Mutations in a minibinder designed against a putative pterin-4-alpha-carbinolamine dehydratase

The target is a putative pterin-4-alpha-carbinolamine dehydratase from Hyphomicrobiales, or possibly one domain of it.

Target sequence: MFRGIFRTYGSPGKRVNLKPSPGSIESQFVKETNMSERLSREARSAAVNELSGWSEVAGREAIARTFTFRDFNEAFGFMARVALVAEKSDHHPEWRNVYRTVEVVLATHDAGGVTERDIKLAEAMNAIARQFGVI

Starting binder sequence: QDYPVFEYSPADFAGYSREERRRRFLSSLIPNGFARYLDLVERGKMSEEDKRQFAEYMALLLEALQ

Folding the sequences together gives this model.
Amino acid sequence: MFRGIFRTYGSPGKRVNLKPSPGSIESQFVKETNMSERLSREARSAAVNELSGWSEVAGREAIARTFTFRDFNEAFGFMARVALVAEKSDHHPEWRNVYRTVEVVLATHDAGGVTERDIKLAEAMNAIARQFGVI
Amino acid sequence: QDYPVFEYSPADFAGYSREERRRRFLSSLIPNGFARYLDLVERGKMSEEDKRQFAEYMALLLEALQ
Repeated sequence: MFRGIFRTYGSPGKRVNLKPSPGSIESQFVKETNMSERLSREARSAAVNELSGWSEVAGREAIARTFTFRDFNEAFGFMARVALVAEKSDHHPEWRNVYRTVEVVLATHDAGGVTERDIKLAEAMNAIARQFGVI
Repeated sequence: QDYPVFEYSPADFAGYSREERRRRFLSSLIPNGFARYLDLVERGKMSEEDKRQFAEYMALLLEALQ
């Protein structure tokens, strides 16, 4: 059982090591798969400042928010709708649900930090939460 | 009350194919969500509107599996 939602995310050596040569087909394919670059500290801080309820994780290059809904049904509805966005973008949250709460951490493992993909998913989560009345 | 704890971490599935990560992610939601739903129905905690909404959410997830 995973006892802390943050403990395994940053495991070293787990990423696929695809470093294509310049001008190779693999280099072009990486660009075409919409890989995002790790945001600078300044860009990450600025983006998080515009994200209601999100904060940077102490000691880890990630962003986090805990959502609290009125009941399980709303928390599940939130997760189901976020899941569709995550599948469409192939970018998934680290999250933990207990009854009406959903604890979320976002980071891009292959980039070693926070990318625009994390920011966009956080924006989508906030938009979906607002539909349940969670600001 | 003991609501099931649901957790997912993408790092646990690094190195899996996209389809395997998709199945793992959705499989973590669907059966856990349904188990909690059944418990709440048994305890009289789901209104008819709540049940309708839950069915809609589950249908979204089941369609995503196709």

All structures and changes in binding described here are computational predictions, unconfirmed by measurement.

1. The first variant combines Glu7→Arg and Arg22→Lys. Binder strand residue Glu7 touches target Phe2 and forms a salt bridge with Arg96, while Arg22, in the first helix, lies against target Glu87. The variant ranks better and becomes the parent sequence. Lys22 still meets Glu87, and Arg7 keeps only a contact with Arg96. These contacts do not explain the gain.

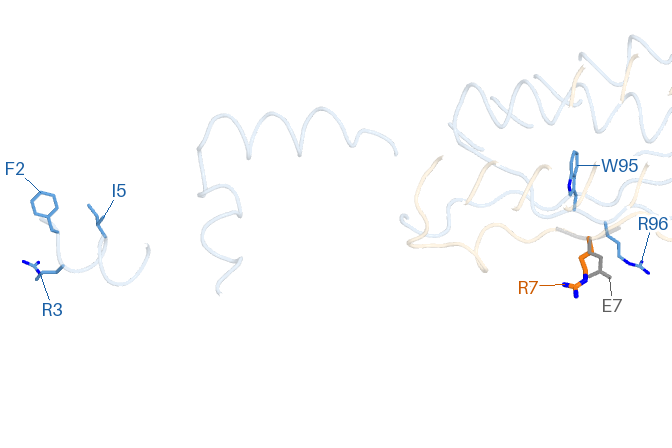
Glu7→Arg near target Phe2 and Arg96, with the old side chain gray, the new one orange and target residues blue. In every panel, a dashed line is a polar contact in that particular model; the discussion ignores those that don't recur across predictions.

2. Arg36→Asn is paired with Tyr57→His. Arg36 rests on target Phe72, and Tyr57, in the second helix, touches target Asn73, Phe76, Gly77 and Phe132. The modelled interaction gets stronger, and both mutations are carried forward. Asn36 stays on Phe72, while His57 leaves Phe132 and hydrogen-bonds to Arg81 and the Asn73 backbone. Binder Asn32 also gains a hydrogen bond to target Asn97. These polar contacts may help, but neither mutation is tested alone.

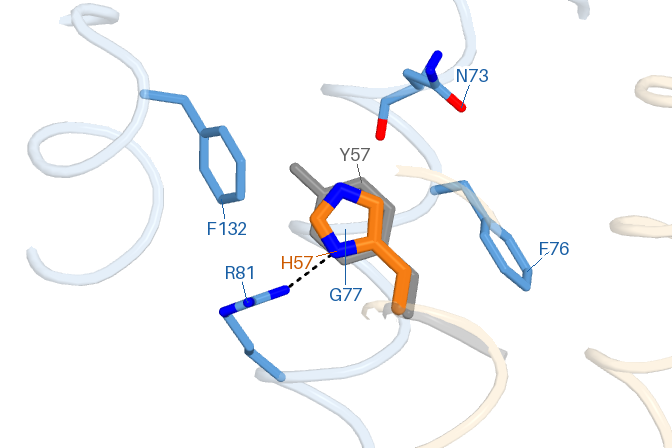
Tyr57→His near target Asn73, Phe76 and Arg81, with the old binder laid onto the new pose.

3. Lys22→Asn and Leu38→Val alter a contact with target Glu87 and a residue with no steady target partner, respectively. The pair is predicted to be tolerated, and the parent sequence stands. Asn22 keeps the Glu87 contact and hydrogen-bonds to target His92, suggesting that position 22 need not be charged.

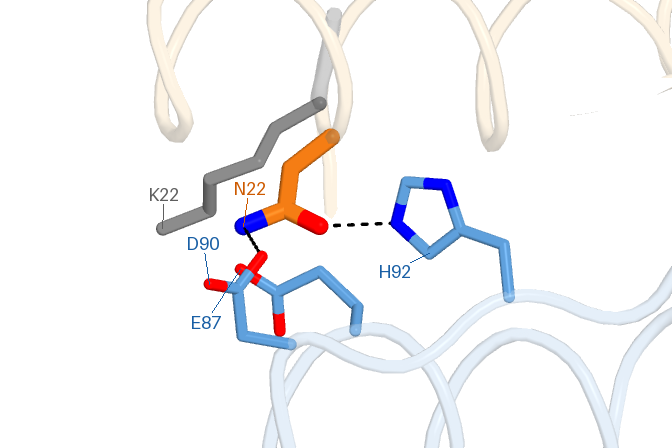
Lys22→Asn near target Glu87, Asp90 and His92.

4. Phe6→Tyr comes with Ala35→Ile. Phe6 touches target Met79, Trp95 and Asn97 and pairs with the Asn97 backbone; Ala35 has no steady contact. The variant ranks about the same and is not kept. The pose shifts, and Tyr6 retains the old contacts while hydrogen-bonding to Trp95, apparently without net benefit.

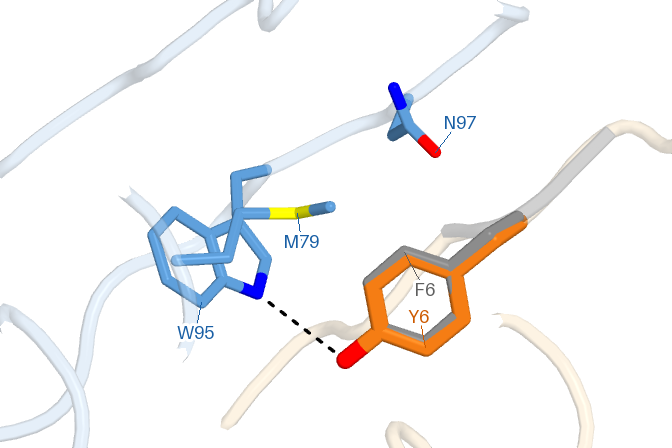
Phe6→Tyr near target Met79, Trp95 and Asn97, with the old binder laid onto the new pose.

5. Pro31→Ala replaces a first-helix residue that makes no steady target contact. The mutation is predicted to be advantageous and joins the parent sequence. Ala31 makes no steady contact either, although binder Arg18 regains a hydrogen bond to the target Glu87 backbone. Proline lacks the amide hydrogen that helical bonding requires, so alanine probably helps by regularizing the helix.

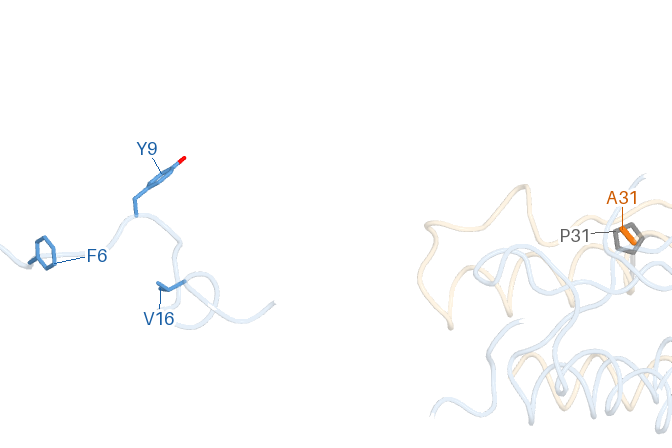
Pro31→Ala with target Phe6, Tyr9 and Val16.

6. Arg21→Asn and Phe25→Lys both fall in the first helix. Arg21 forms a salt bridge with target Asp90, and Phe25 nestles among target Ala83, Ala86, Glu87, His92, Pro93 and Trp95. The variant ranks worse and is discarded. Asn21 has no steady partner, and Lys25 only touches His92 and bridges to Glu87. That bridge probably cannot replace both the aromatic packing and the Asp90 pairing.

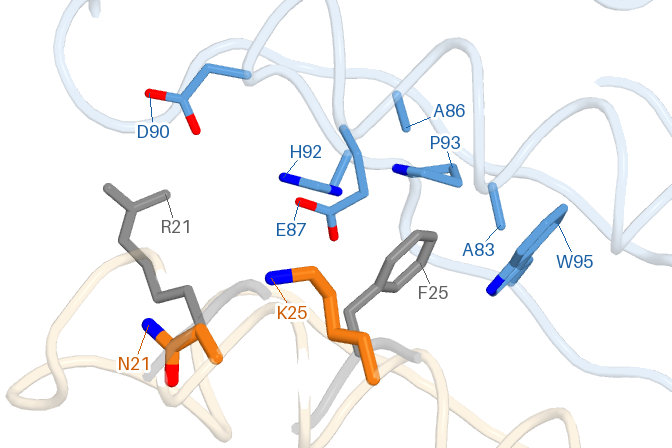
Arg21→Asn and Phe25→Lys near target Glu87, Asp90, His92 and Trp95.

7. Leu60→Val shortens a second-helix side chain lying against target Arg81 and Leu84. The modelled interaction is essentially unchanged, so leucine stays. Val60 touches Ala80 and Leu84, and this nonpolar packing seems to serve equally well.

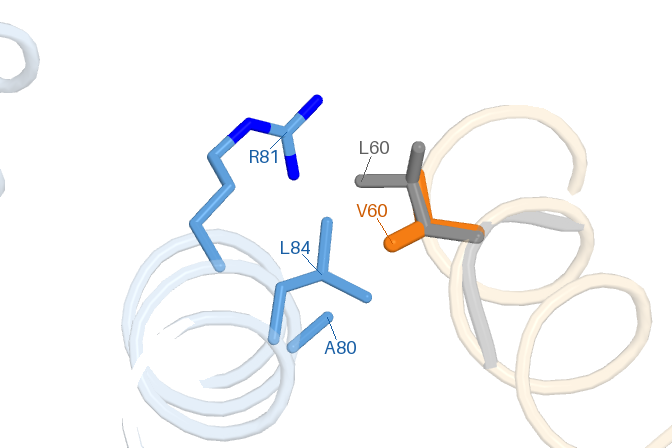
Leu60→Val near target Ala80, Arg81 and Leu84, with the old binder laid onto the new pose.

8. Phe54→Asn removes a ring that meets target Phe72 and Phe76. The mutation is predicted to be tolerated but is not adopted. Asn54 touches only Phe76, and binder His57 loses its hydrogen bond to Asn73. The ring appears to contribute less than its aromatic surroundings would suggest.

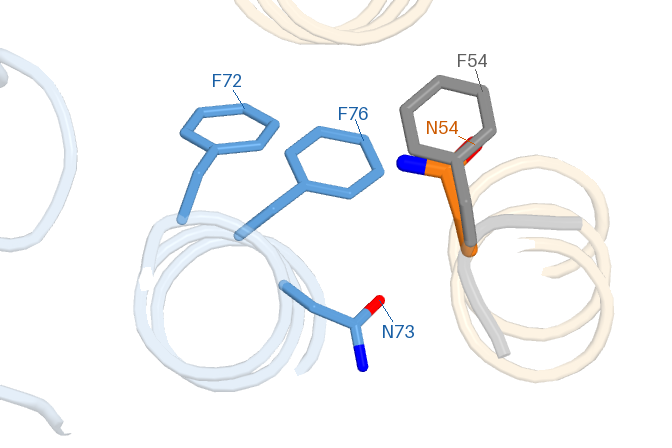
Phe54→Asn near target Phe72, Asn73 and Phe76.

9. Tyr8→Leu changes a strand residue whose backbone hydrogen-bonds to that of target Trp95. This variant ranks level with the parent sequence, which is retained. Leu8 makes the same bond, as expected for a contact that does not use the side chain.

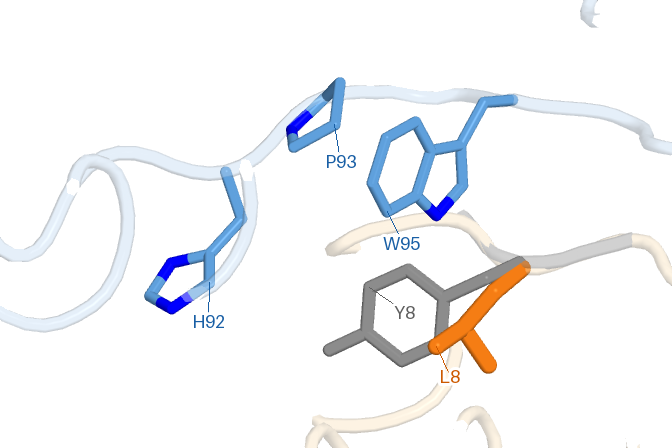
Tyr8→Leu near target His92, Pro93 and Trp95.

10. Pro10→Phe and Ala11→Ile enlarge adjacent loop residues. Pro10 sits against target His92, Pro93 and Glu94, and Ala11 grazes target His109. The modelled interaction gets weaker, and the pair is dropped. Phe10 reaches only His92, Ile11 still just brushes His109, and binder Arg18 loses its salt bridge to Asp90. The bulkier, proline-free loop may fit this surface less closely.

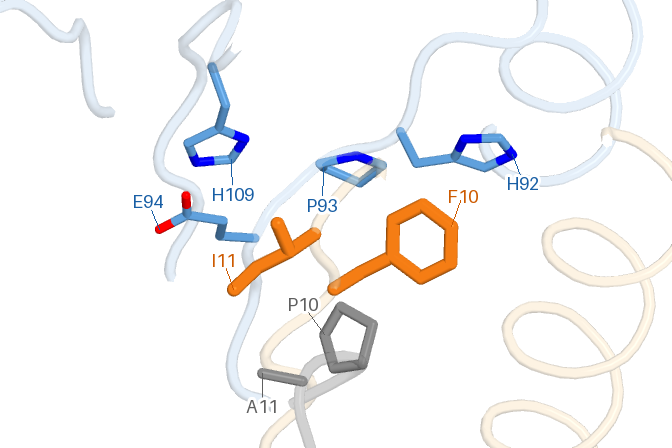
Pro10→Phe and Ala11→Ile near target His92, Pro93, Glu94 and His109.

11. Ala14→Leu accompanies Leu26→Glu. Loop residue Ala14 has no steady partner, whereas helical Leu26 leans on target Glu87. The combination is predicted to be damaging and is not carried forward. Leu14 gains contact with target His109, but Glu26 brings a negative charge close to Glu87, and binder Arg21 loses its salt bridge to Asp90. Repulsion is a plausible cause, though Leu14 could contribute.

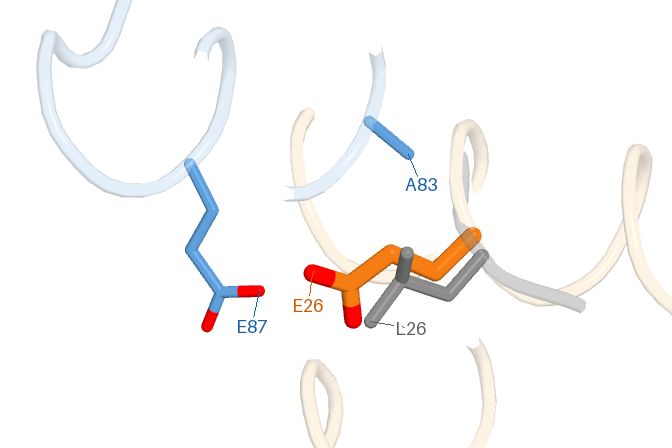
Leu26→Glu near target Ala83 and Glu87.

12. His57→Tyr restores the starting residue, alongside Ala59→Glu. His57 touches target Phe76 and Gly77 and hydrogen-bonds to Asn73 and Arg81; Ala59 lacks a steady contact. The ranking barely moves, leaving the parent sequence in place. Tyr57 exchanges the hydrogen bonds for packing against Phe132, and Glu59 finds no partner. This casts doubt on crediting histidine alone for the gain in variant 2.

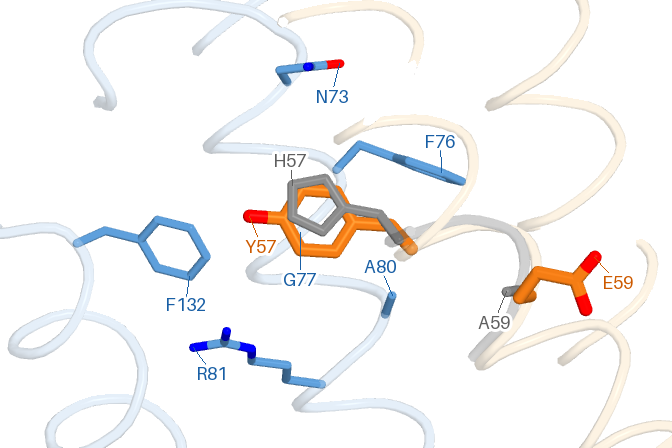
His57→Tyr and Ala59→Glu near target Asn73, Phe76, Arg81 and Phe132.

13. Asp50→Ser removes a negative charge near target Asp71, at a residue whose backbone hydrogen-bonds to target Asn73. The predicted effect is neutral, and Asp50 remains. Ser50 preserves the backbone bond, so the like-charge pairing it relieves probably costs little.

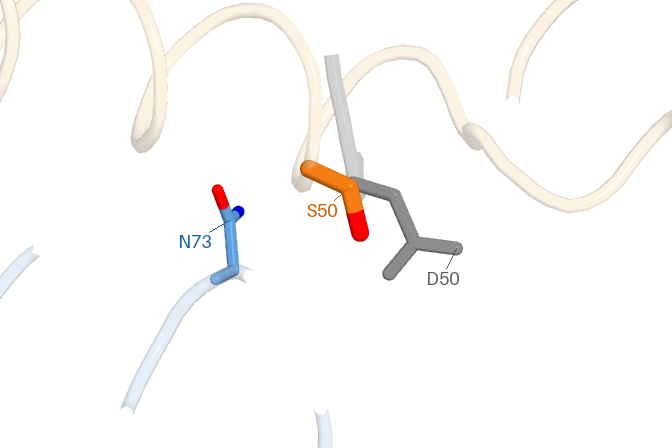
Asp50→Ser near target Asn73.

14. Phe6→Tyr returns, now with Leu60→Asp. In this parent sequence, Phe6 touches target Trp95 and Asn97, and Leu60 touches Arg81 and Leu84. The variant ranks about the same and is set aside. Tyr6 keeps the backbone pairing and adds Met79, while Asp60 scarcely reaches Leu84. Packing at position 60 seems dispensable, unless the tyrosine compensates.

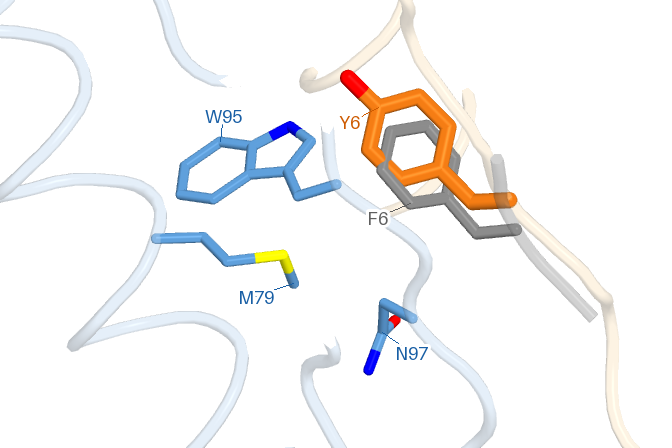
Phe6→Tyr near target Met79, Trp95 and Asn97.

15. Lys22→Arg reverses an earlier mutation beside target Glu87. The modelled interaction holds steady, and lysine is retained. Arg22 makes the same contact. Because the two residues appear interchangeable, the gain in variant 1 more likely comes from position 7.

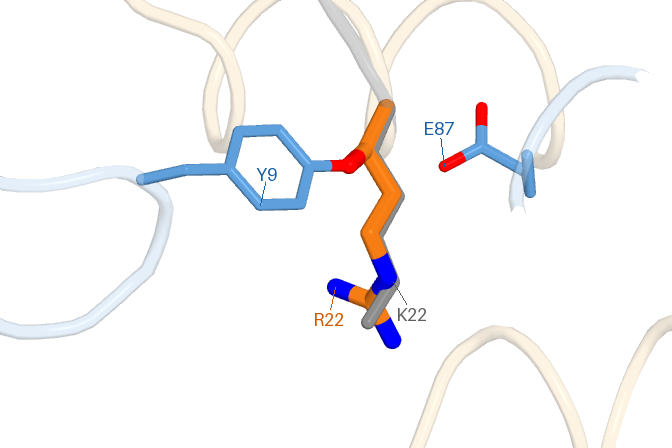
Lys22→Arg with target Tyr9 and Glu87.

16. Phe54→His and Met58→Val change second-helix residues that both touch target Phe76, with Phe54 also meeting Phe72. The pair is predicted to be tolerated, without displacing the parent sequence. Both new residues still reach Phe76. Target Asn73 loses hydrogen bonds to binder Asp50 and His57 but gains one to Gln53, suggesting that this region can rearrange at little cost.

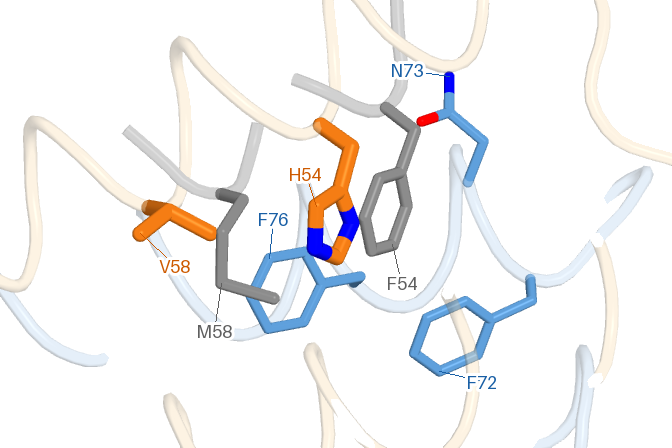
Phe54→His and Met58→Val near target Phe72, Asn73 and Phe76.

17. Phe6→Leu and Arg7→Ala shrink neighboring strand residues. Phe6 contacts target Trp95 and Asn97, while Arg7 now only grazes Trp95 and Arg96. The variant ranks no differently and is not kept. The pose shifts and Leu6 loses Trp95, but its backbone pairing with Asn97 survives. Ala7 remains marginal, hinting that removing glutamate matters more in variant 1 than adding arginine.

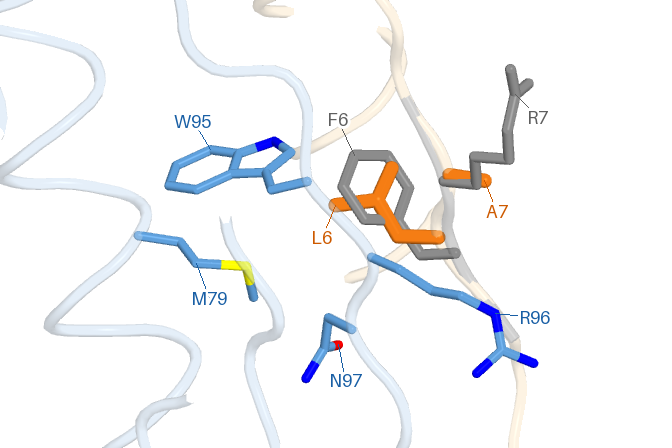
Phe6→Leu and Arg7→Ala near target Trp95, Arg96 and Asn97.

18. Leu26→Val trims a side chain resting on target Glu87. No clear change in binding is predicted, so Leu26 stays. Val26 maintains the contact. Tolerance of a smaller, uncharged residue fits the idea that charge is the difficulty in variant 11.

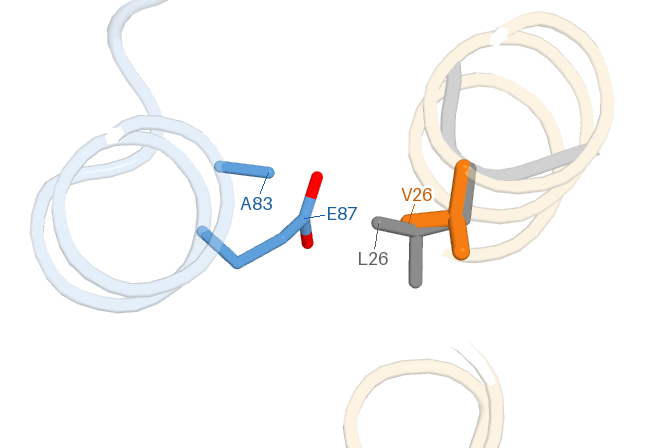
Leu26→Val near target Ala83 and Glu87.

19. Tyr8→Arg is combined with Ala64→Glu. Tyr8 pairs with the target Trp95 backbone, and Ala64, near the end of the second helix, brushes target Leu84. The modelled interaction is about as strong as before, and neither mutation is adopted. Glu64 settles against Leu84, and Arg8 keeps the backbone bond, again suggesting that this side chain matters little.

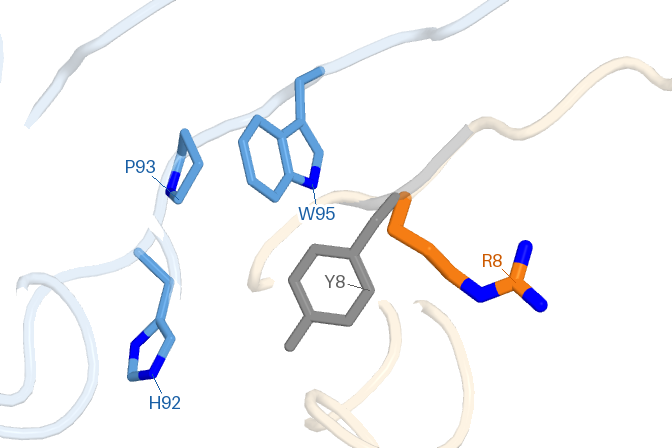
Tyr8→Arg near target His92, Pro93 and Trp95.

The best design is variant 5, which carries Glu7→Arg, Arg22→Lys, Pro31→Ala, Arg36→Asn and Tyr57→His. It ranks far better than the starting binder, and its interface is predicted with confidence.

Final binder sequence: QDYPVFRYSPADFAGYSREERKRRFLSSLIANGFANYLDLVERGKMSEEDKRQFAEHMALLLEALQ

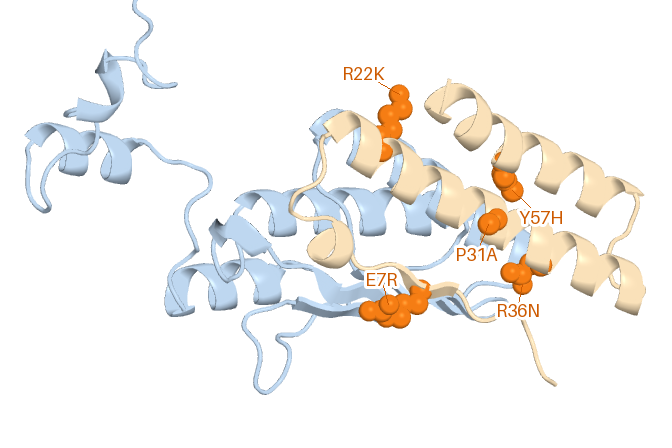
The final complex, with the target pale blue, the binder pale orange and side chains that differ from the start as orange spheres.

The predictions favor a binder strand that pairs with target Trp95 and Asn97 through the backbone of positions 8 and 6, where the side chains can vary. They also favor a compact proline at 10 against target His92 to Glu94, an aromatic ring at 25 in the patch between Ala83 and Trp95, and arginines at 18 and 21 facing Asp90. Support for these side chains comes from paired mutations and the contacts they disrupt, so individual contributions remain uncertain.

Position 26 suits an uncharged residue such as leucine or valine, and position 31 is better with alanine than proline. The second helix covers target Phe76 and its neighbors more permissively, accepting histidine or tyrosine at 57 and smaller or polar residues at 54 and 60. The changes to avoid, on these predictions, are an acid at 26 beside target Glu87, bulky replacements at 10 and 11, joint loss of Arg21 and Phe25, and probably glutamate at 7.